The nanobody in this series covers a patch of CsgC where two kinds of surface meet: a greasy helix near the start of the target chain, and the neighboring strands and loops, which mix hydrophobic side chains with charged ones. The target is the curli assembly protein CsgC from Sphingomonadales, possibly a single domain of it; CsgC proteins are best known for keeping curli subunits from forming amyloid too early. Every structure and every binding outcome here was computed by structure prediction; none was measured in a laboratory.

Target sequence: MILPSCLAALLLPFASSTVPAMSDLPDALTLEVRQQGDTLEIQLIGDSPRTQQVSYLLEVTGQSSSRHRGKTTLAAHARTVLSTVRTTPGKSWCVRLLAEEEGREPYEILEGSCDAEG

Starting nanobody sequence: QVQLVETGGGLVQAGGSLRLSCAASGNTSYIFAEGWFRQAPGKQRELVAAITLFGTTEYADSVKGRFTISRDNTKGSVYLQMNSLKPEDTAVYYCAAAKFTGDNKRTTYWGRGTQVTVSS

In silico complex, binder last:
Amino acid sequence: MILPSCLAALLLPFASSTVPAMSDLPDALTLEVRQQGDTLEIQLIGDSPRTQQVSYLLEVTGQSSSRHRGKTTLAAHARTVLSTVRTTPGKSWCVRLLAEEEGREPYEILEGSCDAEG
Amino acid sequence: QVQLVETGGGLVQAGGSLRLSCAASGNTSYIFAEGWFRQAPGKQRELVAAITLFGTTEYADSVKGRFTISRDNTKGSVYLQMNSLKPEDTAVYYCAAAKFTGDNKRTTYWGRGTQVTVSS
């Protein structure tokens, strides 16, 4: 049985995760990014070993910018495409995912040329 | 950098209410969690309430049912509504925000604090 995470640990400067078993699981949300010619295609993939709600904010920056926000329930062991974004990458592009799963701390996934200091 | 400014502290009688506000400025993109901590003299700083970018909340057991954290996404402000205040709630209250800074690294910023004093 996995206990809920403590958000206080996320906010403290000395804190490491107090829920190590949950931090060892693969992220239920991942990105697949493909560039074909002058089209950038981004797929947000849900694949969870357990049924859970997930929340996400997907930001795609290229020749133009877009934000895609969602909250949904992933069924256990069912790979699901949650969002497909097609855009023009321009000279540089960045895909940024902020995500939250039940009982886990929020996490970030970056693809492309993203500035570390935002 | 992110700067956090708390307002709304003061002196209040037991049983009363206060509302704390935290205004964030600077580079506030990708803040993923915000919260309130408090510290009484001679005690360690402790969590009071926290909220994630996605609205998940957590409260210290000692304040559940009396305090409510909320966030105004349009103003970028975080609030702590404190009801049914007790003398043991007396402390300096600090706003905190955690931000991703790349490579799965995070940084926590703190406000200067605001004094809350609850008299009997």

In the starting model, the nanobody's F54, in CDR2, lay against a broad stretch of target strand: S55, Y56, L57, L98, A99 and E100. In CDR1, Y30 hydrogen-bonded to the target's E59 and R96 and packed beside L98. In CDR3, F100 sat on L98, Y107 and E108, while R106 formed a salt bridge with E105. Framework residues F37, L47 and W110 rested on the target's helical side, around A8, L11 and L12. Each design below changed the parent sequence, meaning the best design so far, and replaced it only if predicted to bind better.

## Design 1: E34->L, F54->V and T108->L

This design combined E34->L in CDR1, F54->V in CDR2 and T108->L in CDR3. Toward the target, it was predicted to be a far weaker binder than the parent sequence, so the starting sequence stayed in place. V54 still packed on S55, Y56, L57 and E100 of the target but lost L98 and A99. L108 kept packing on L11 without T108's hydrogen bond to that residue's backbone, and L34 lost E34's faint touch on L11. The binder also shifted, and Y30 lost its hydrogen bond to E59. Valine's smaller side chain probably filled less of the strand surface than phenylalanine, though the three substitutions were not separated.

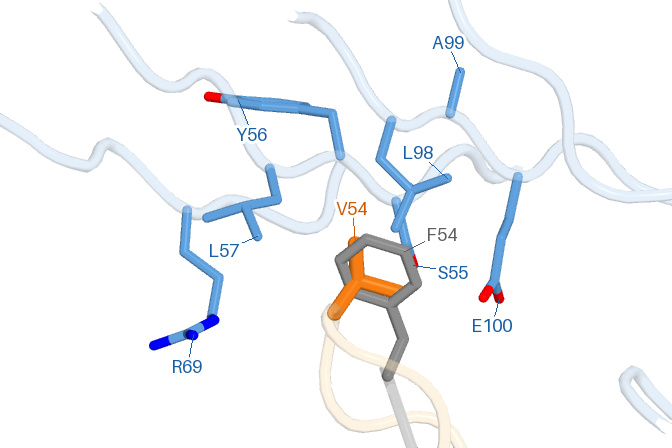
F54->V beside target residues S55, Y56, L57, L98, A99 and E100, with the old side chain in gray, the new one in orange and the target in blue. Here and below, any dashes link polar atoms that lie close in one sampled model; the discussion ignores those that don't recur across predictions.

## Design 2: A98->E and R106->K

Two CDR3 positions changed here, A98->E and R106->K. With this pair, the interaction was predicted to be reinforced, a plain improvement, and both substitutions were carried forward. A98 had only grazed the target's L10 and L11; E98 packed on L7 instead. K106 kept the salt bridge to E105 that R106 had made, as expected when one positive side chain replaces another. Elsewhere, F32 lost its contact with L10, and F37 lost L11 and L12. The contacts therefore do not show clearly where the gain came from.

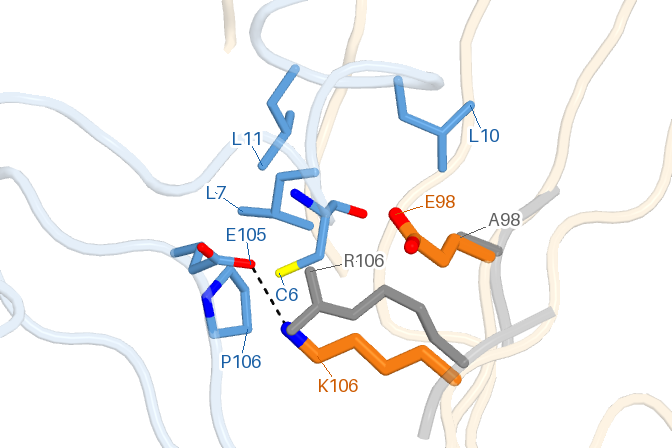
A98->E and R106->K near target residues L7, L10, L11, E105 and P106.

## Design 3: L53->F, T56->I and A97->R

L53->F and T56->I altered CDR2, while A97->R altered CDR3. Applied together to this binder, they were predicted to be strongly detrimental to binding the target, and the parent sequence did not change. In the parent, L53 packed on the target's L98 and T56 hydrogen-bonded to E100; A97 had no lasting contact. The model could not place the new complex reliably, so no replacement contacts can be read from it. One known cost is that isoleucine's side chain cannot make the hydrogen bond threonine offered E100, but the share of each substitution remains unknown.

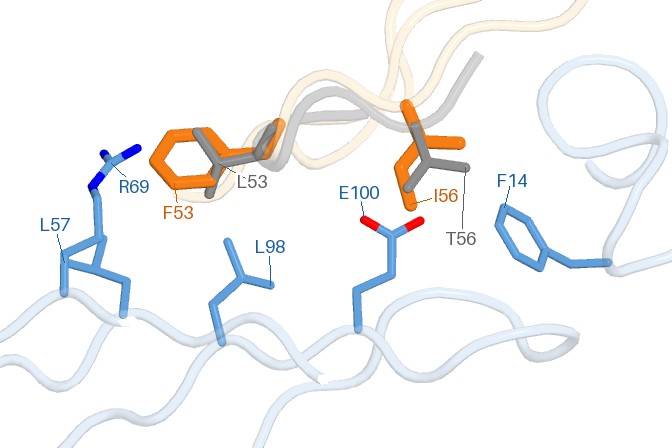
L53->F and T56->I near target residues L57, L98 and E100.

## Design 4: Y30->G, F54->L and F100->W

This design joined Y30->G in CDR1, F54->L in CDR2 and F100->W in CDR3. Binding to the target was predicted to get far worse, and the parent sequence was kept. Y30 had hydrogen-bonded to E59 and packed on E59, R96 and L98; G30 only grazed them. L54 held on to S55 and E100 but lost Y56, L57, L98 and A99. W100 still packed on L98 and E108, without Y107. New contacts, including a hydrogen bond from S29 to E59, did not rescue the prediction. The likeliest reason is lost side-chain surface, since glycine has no side chain and leucine lacks an aromatic ring.

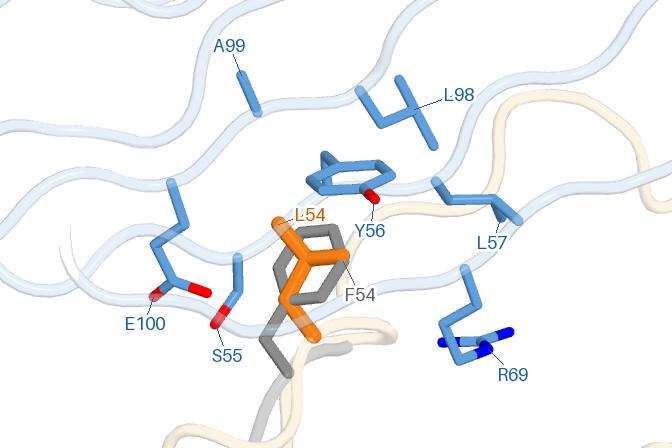
F54->L beside target residues S55, Y56, L57, L98, A99 and E100.

## Design 5: F32->M, A33->V and F100->W

F32->M and A33->V fell in CDR1, and F100->W in CDR3. Together they were predicted to leave the binder's hold on the target looser than the parent's, a plain loss, so none was kept. M32 still packed on the target's P106, as F32 had, and position 33 made no lasting contact before or after. W100 actually gained: it kept L98, Y107 and E108, added P106, and its backbone hydrogen-bonded to R96. Yet the binder shifted, and K106 lost its salt bridge with E105. That lost charge pairing may have outweighed the new contacts around tryptophan.

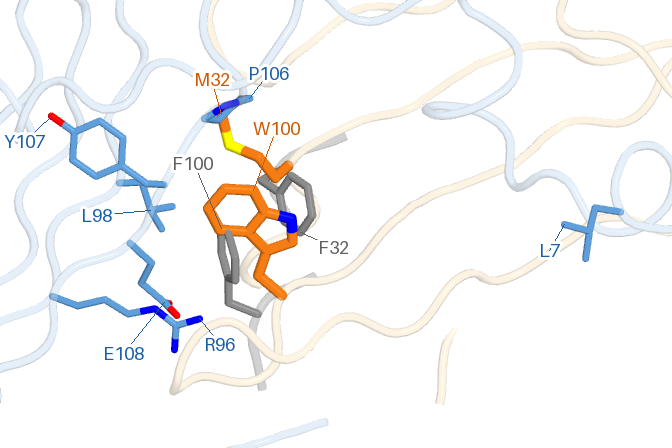
F32->M and F100->W near target residues R96, L98, P106, Y107 and E108.

## Design 6: F54->Y, F100->Y and T108->Q

Two phenylalanines became tyrosines, F54->Y in CDR2 and F100->Y in CDR3, alongside T108->Q in CDR3. The binder was predicted to underperform the parent sequence by a wide margin, and the parent stayed. Before the change, F54 covered the target's S55, Y56, L57, L98, A99 and E100, and F100 packed on L98, Y107 and E108. T108 had no steady partner. The new model gave no dependable placement, so the contacts cannot explain the drop. Tyrosine's added polar hydroxyl may suit these partly greasy sites poorly, but that is only a guess.

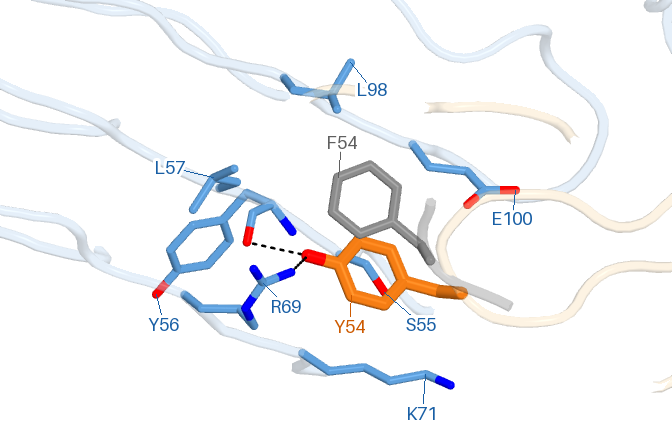
F54->Y near target residues S55, Y56, L57, L98 and E100.

## Design 7: F54->M and T101->V

F54->M changed CDR2 and T101->V changed CDR3. Toward the target, this was predicted to be a far weaker binder, and the parent sequence carried on unchanged. M54 kept the target's S55, Y56 and E100 but lost L57, L98 and A99. V101 gave up only the slight touch T101 had on A116 and E117. The binder moved, and T52 no longer packed on P106. Methionine is hydrophobic but not aromatic, and it appears to have covered this patch less fully than phenylalanine.

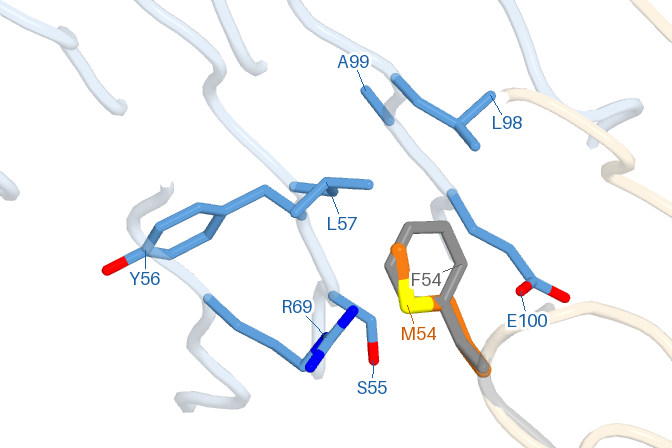
F54->M beside target residues S55, Y56, L57, L98, A99 and E100.

## Design 8: L53->M, E58->N and D103->P

Here L53->M and E58->N changed CDR2, while D103->P changed CDR3. Thanks to the combination, the interaction was predicted to be reinforced, again a plain gain, and all three substitutions joined the parent sequence. M53 packed on the target's L98 just as L53 had. E58 had no lasting contact in the parent, and N58 brushed F14. D103 had only skimmed L110 and A116, whereas P103 packed on L110. Y30, itself unchanged, regained a hydrogen bond to R96. Swapping a charged aspartate for nonpolar proline plausibly suited L110, but the gain belongs to the trio as tested.

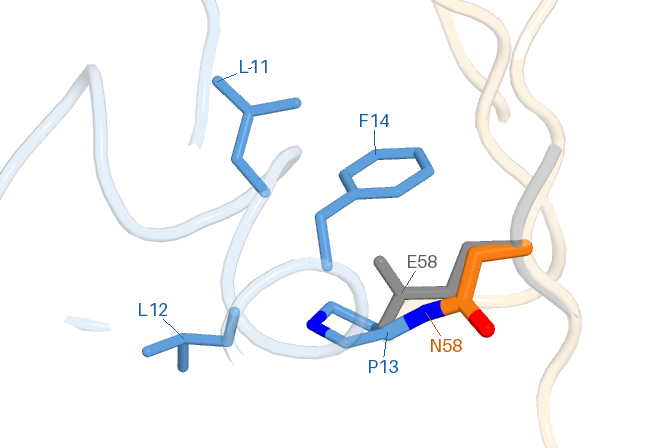
E58->N near target residues L11, L12, P13 and F14.

## Design 9: M53->W and T101->I

M53->W returned to CDR2, joined by T101->I in CDR3. Applied to this binder, the pair was predicted to be strongly detrimental to binding the target, so M53 and T101 stayed. W53 still packed on the target's L98, and I101 gained a light touch on A116 and E117. The visible loss was next door: Y30 no longer packed on E59 or L98. Tryptophan's bulk may have crowded the tyrosine that shares L98 with it.

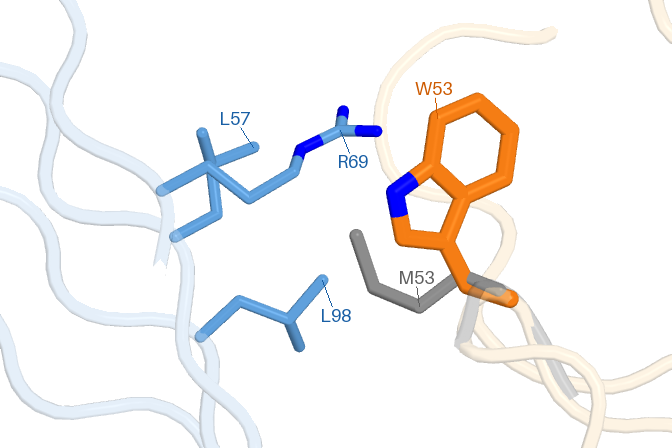
M53->W near target residues L57 and L98.

## Design 10: N58->L and T108->L

This design paired N58->L in CDR2 with T108->L in CDR3. Binding to the target was predicted to stay about where it was, and the parent sequence was retained. N58 had merely brushed F14; L58 packed on L11, P13 and F14, a natural fit for a greasy side chain. T108 had packed on C6, and L108 found no steady partner. The gain at one position may have offset the loss at the other.

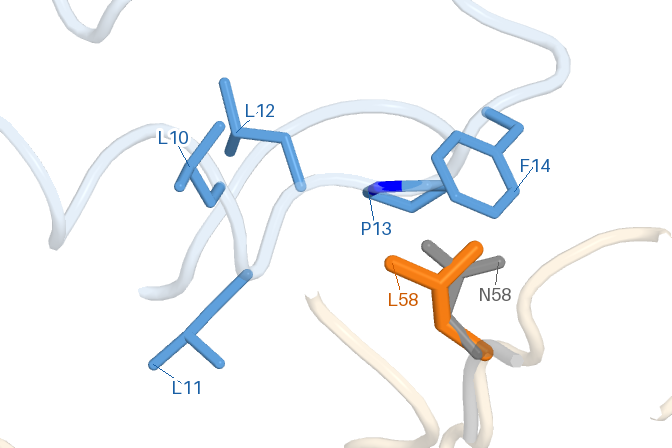
N58->L near target residues L11, P13 and F14.

## Design 11: F54->V and A96->N

F54->V came up again in CDR2, this time with A96->N in CDR3. The prediction left the binder's hold on the target far looser than the parent's, and neither substitution was kept. F54 had covered S55 through L57 and L98 through E100 on the target, while A96 touched nothing steadily. No trustworthy placement came out of the new model, so the cause cannot be read from contacts. The smaller valine is a plausible contributor, but A96->N cannot be ruled out.

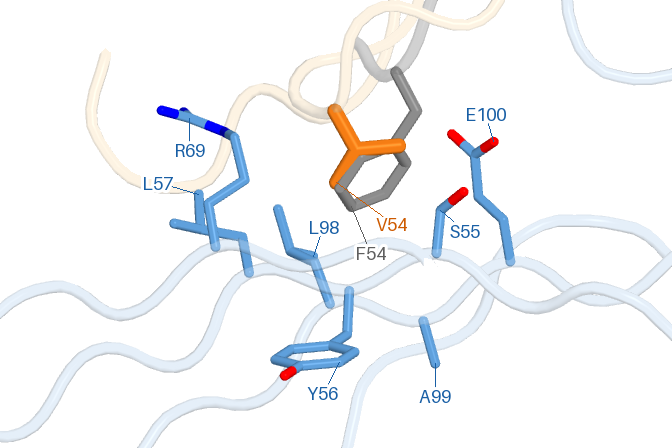
F54->V, tested with A96->N, near target residues S55, Y56, L57, L98, A99 and E100.

## Design 12: F54->V and T57->L

The same F54->V was then combined with T57->L, also in CDR2. The binder was predicted to fall far short of the parent sequence, which remained in place. V54 kept the target's S55, Y56, L57 and E100 but lost L98 and A99. Position 57 had no steady target contact with either side chain. Y30 lost its hydrogen bond to R96, and T52 lost its packing on P106. The contact losses point toward valine's reduced size, though T57->L was never tested alone.

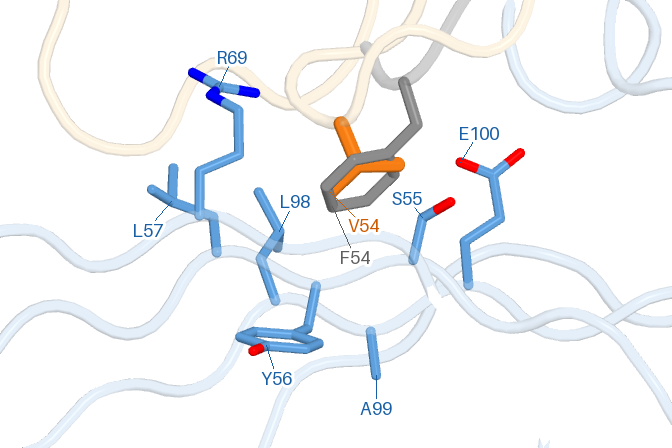
F54->V, tested with T57->L, near target residues S55, Y56, L57, L98, A99 and E100.

## Design 13: G35->L, F100->K and K106->Y

G35->L sat in CDR1, with F100->K and K106->Y in CDR3. Toward the target, the result was predicted to be a far weaker binder, and the parent sequence was untouched. G35 had only grazed L10. F100 had packed on L98, P106, Y107 and E108, and K106 had paired with the negative charge of E105. The new complex could not be placed with confidence. Still, tyrosine carries no positive charge to replace that salt bridge, which may be part of the loss.

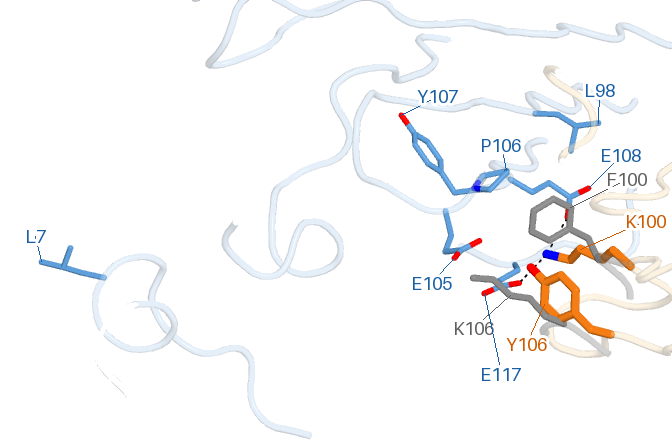
F100->K and K106->Y near target residues L98, E105, P106, Y107 and E108.

## Design 14: E98->V, P103->S and T108->I

All three substitutions, E98->V, P103->S and T108->I, lay in CDR3. With them, the interaction was predicted to be badly undermined, so E98, P103 and T108 were kept. V98 packed on the target's L7 and added L10, even though it removed a glutamate lying near the like-charged E105. S103 lost P103's packing on L110, and I108 only skimmed C6 and L10. Y30 also lost its hydrogen bond to R96. The small, polar serine offers less to greasy L110 than proline does, a possible reason for part of the drop.

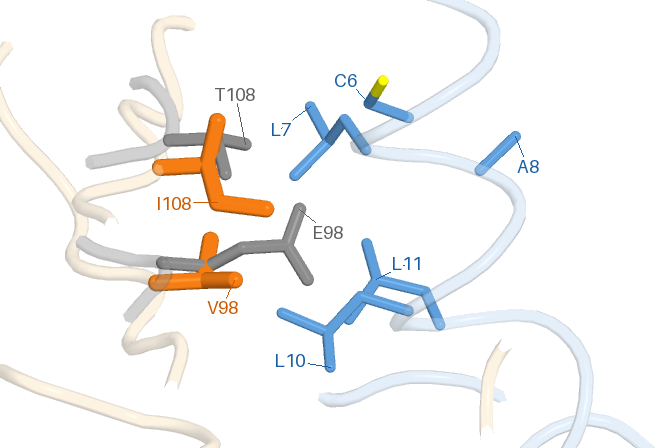
E98->V and T108->I near target residues C6, L7 and L10.

## Design 15: A97->Y and T108->M

A97->Y and T108->M changed two more CDR3 positions. Applied to this binder, they were predicted to be detrimental to binding the target, a plain loss, and the parent sequence stayed. A97 had no steady contact, and Y97 only brushed the target's F14. T108 had packed on C6, while M108 reached P13 and F14 instead. The binder shifted as well. Since the listed contacts grew rather than shrank, they do not explain the result.

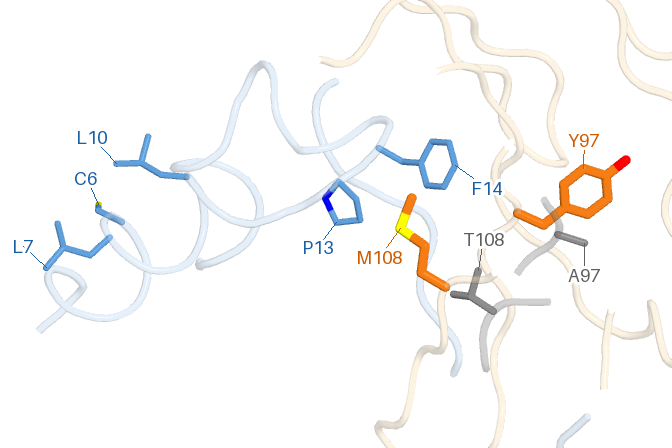
A97->Y and T108->M near target residues C6, P13 and F14.

## Design 16: Y30->R, F100->L and T107->D

Y30->R altered CDR1, while F100->L and T107->D altered CDR3. Binding to the target was predicted to get far worse, and none of the three was adopted. R30 formed a salt bridge with E108 but sat close to the like-charged R96, and it lost Y30's contacts with E59 and L98. L100 kept only E108, giving up L98, P106 and Y107. Position 107 had no steady contact either way. Repulsion between the two arginines and the loss of an aromatic side chain at position 100 both plausibly contributed.

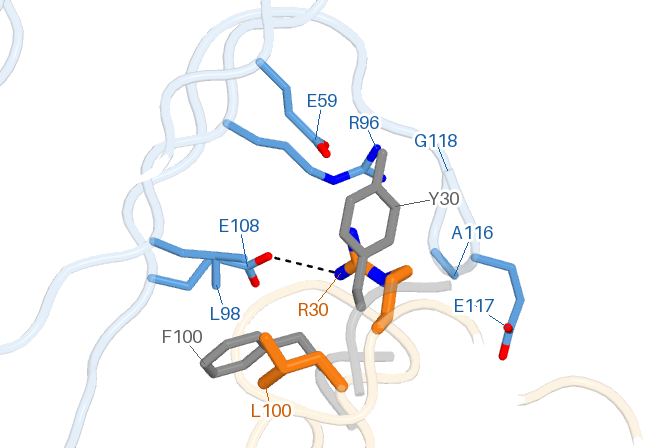
Y30->R and F100->L near target residues E59, R96, L98 and E108.

## Design 17: F32->L and T107->S

F32->L in CDR1 was paired with T107->S in CDR3. The prediction left the binder's hold on the target far looser than the parent's, and the parent sequence stood. F32 had packed on the target's P106; L32 packed on L11 instead. Position 107 again had no steady contact before or after. E98 gained L11 and P103 gained A116, so the contact changes alone do not account for so large a drop. Losing the aromatic ring beside P106 is one possible factor.

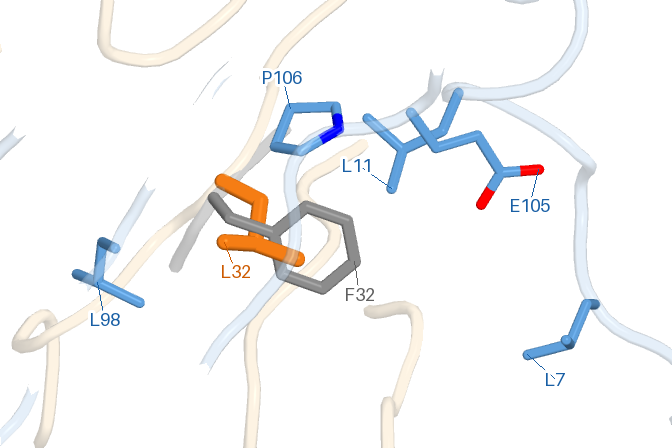
F32->L near target residues L11 and P106.

## The final design

The best design overall was the parent that emerged from design 8. It carries L53->M, E58->N, A98->E, D103->P and R106->K relative to the start, and was predicted to bind far better than the starting nanobody, with a confidently modelled interface.

Final nanobody sequence: QVQLVETGGGLVQAGGSLRLSCAASGNTSYIFAEGWFRQAPGKQRELVAAITMFGTTNYADSVKGRFTISRDNTKGSVYLQMNSLKPEDTAVYYCAAEKFTGPNKKTTYWGRGTQVTVSS

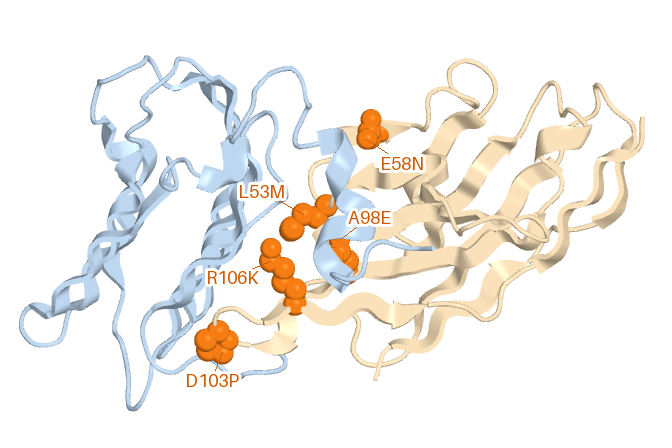
The whole final complex, with the target in pale blue, the binder in pale orange and the side chains that differ from the start as orange spheres.

## What this target wants from a binder

The predictions favor a large aromatic side chain at position 54, spread over the target's S55 to L57 and L98 to E100. Valine, leucine, methionine and tyrosine there all appeared in much weaker designs, always with companion substitutions. Phenylalanine is also favored at position 100, against L98, P106, Y107 and E108; even tryptophan, which kept much of that contact, never came with a gain. Position 30 is best served by tyrosine, which combines packing with hydrogen bonds to E59 and R96, while glycine and arginine both came with large losses. Phenylalanine at position 32 also looks worth keeping.

Around these anchors, a positive charge at position 106 suits E105, with lysine or arginine able to pair with it. Methionine at 53 fits L98, whereas bulkier phenylalanine and tryptophan appeared in poor designs. Proline at 103 suits L110, and glutamate at 98 is favored despite lying near E105, though neither was tested alone. Position 58 seems tolerant, accepting asparagine or leucine, and no replacement of T108 brought a predicted gain. What to avoid, then, is shrinking the aromatic anchors, placing positive charge beside R96, or giving up the charge pairing with E105.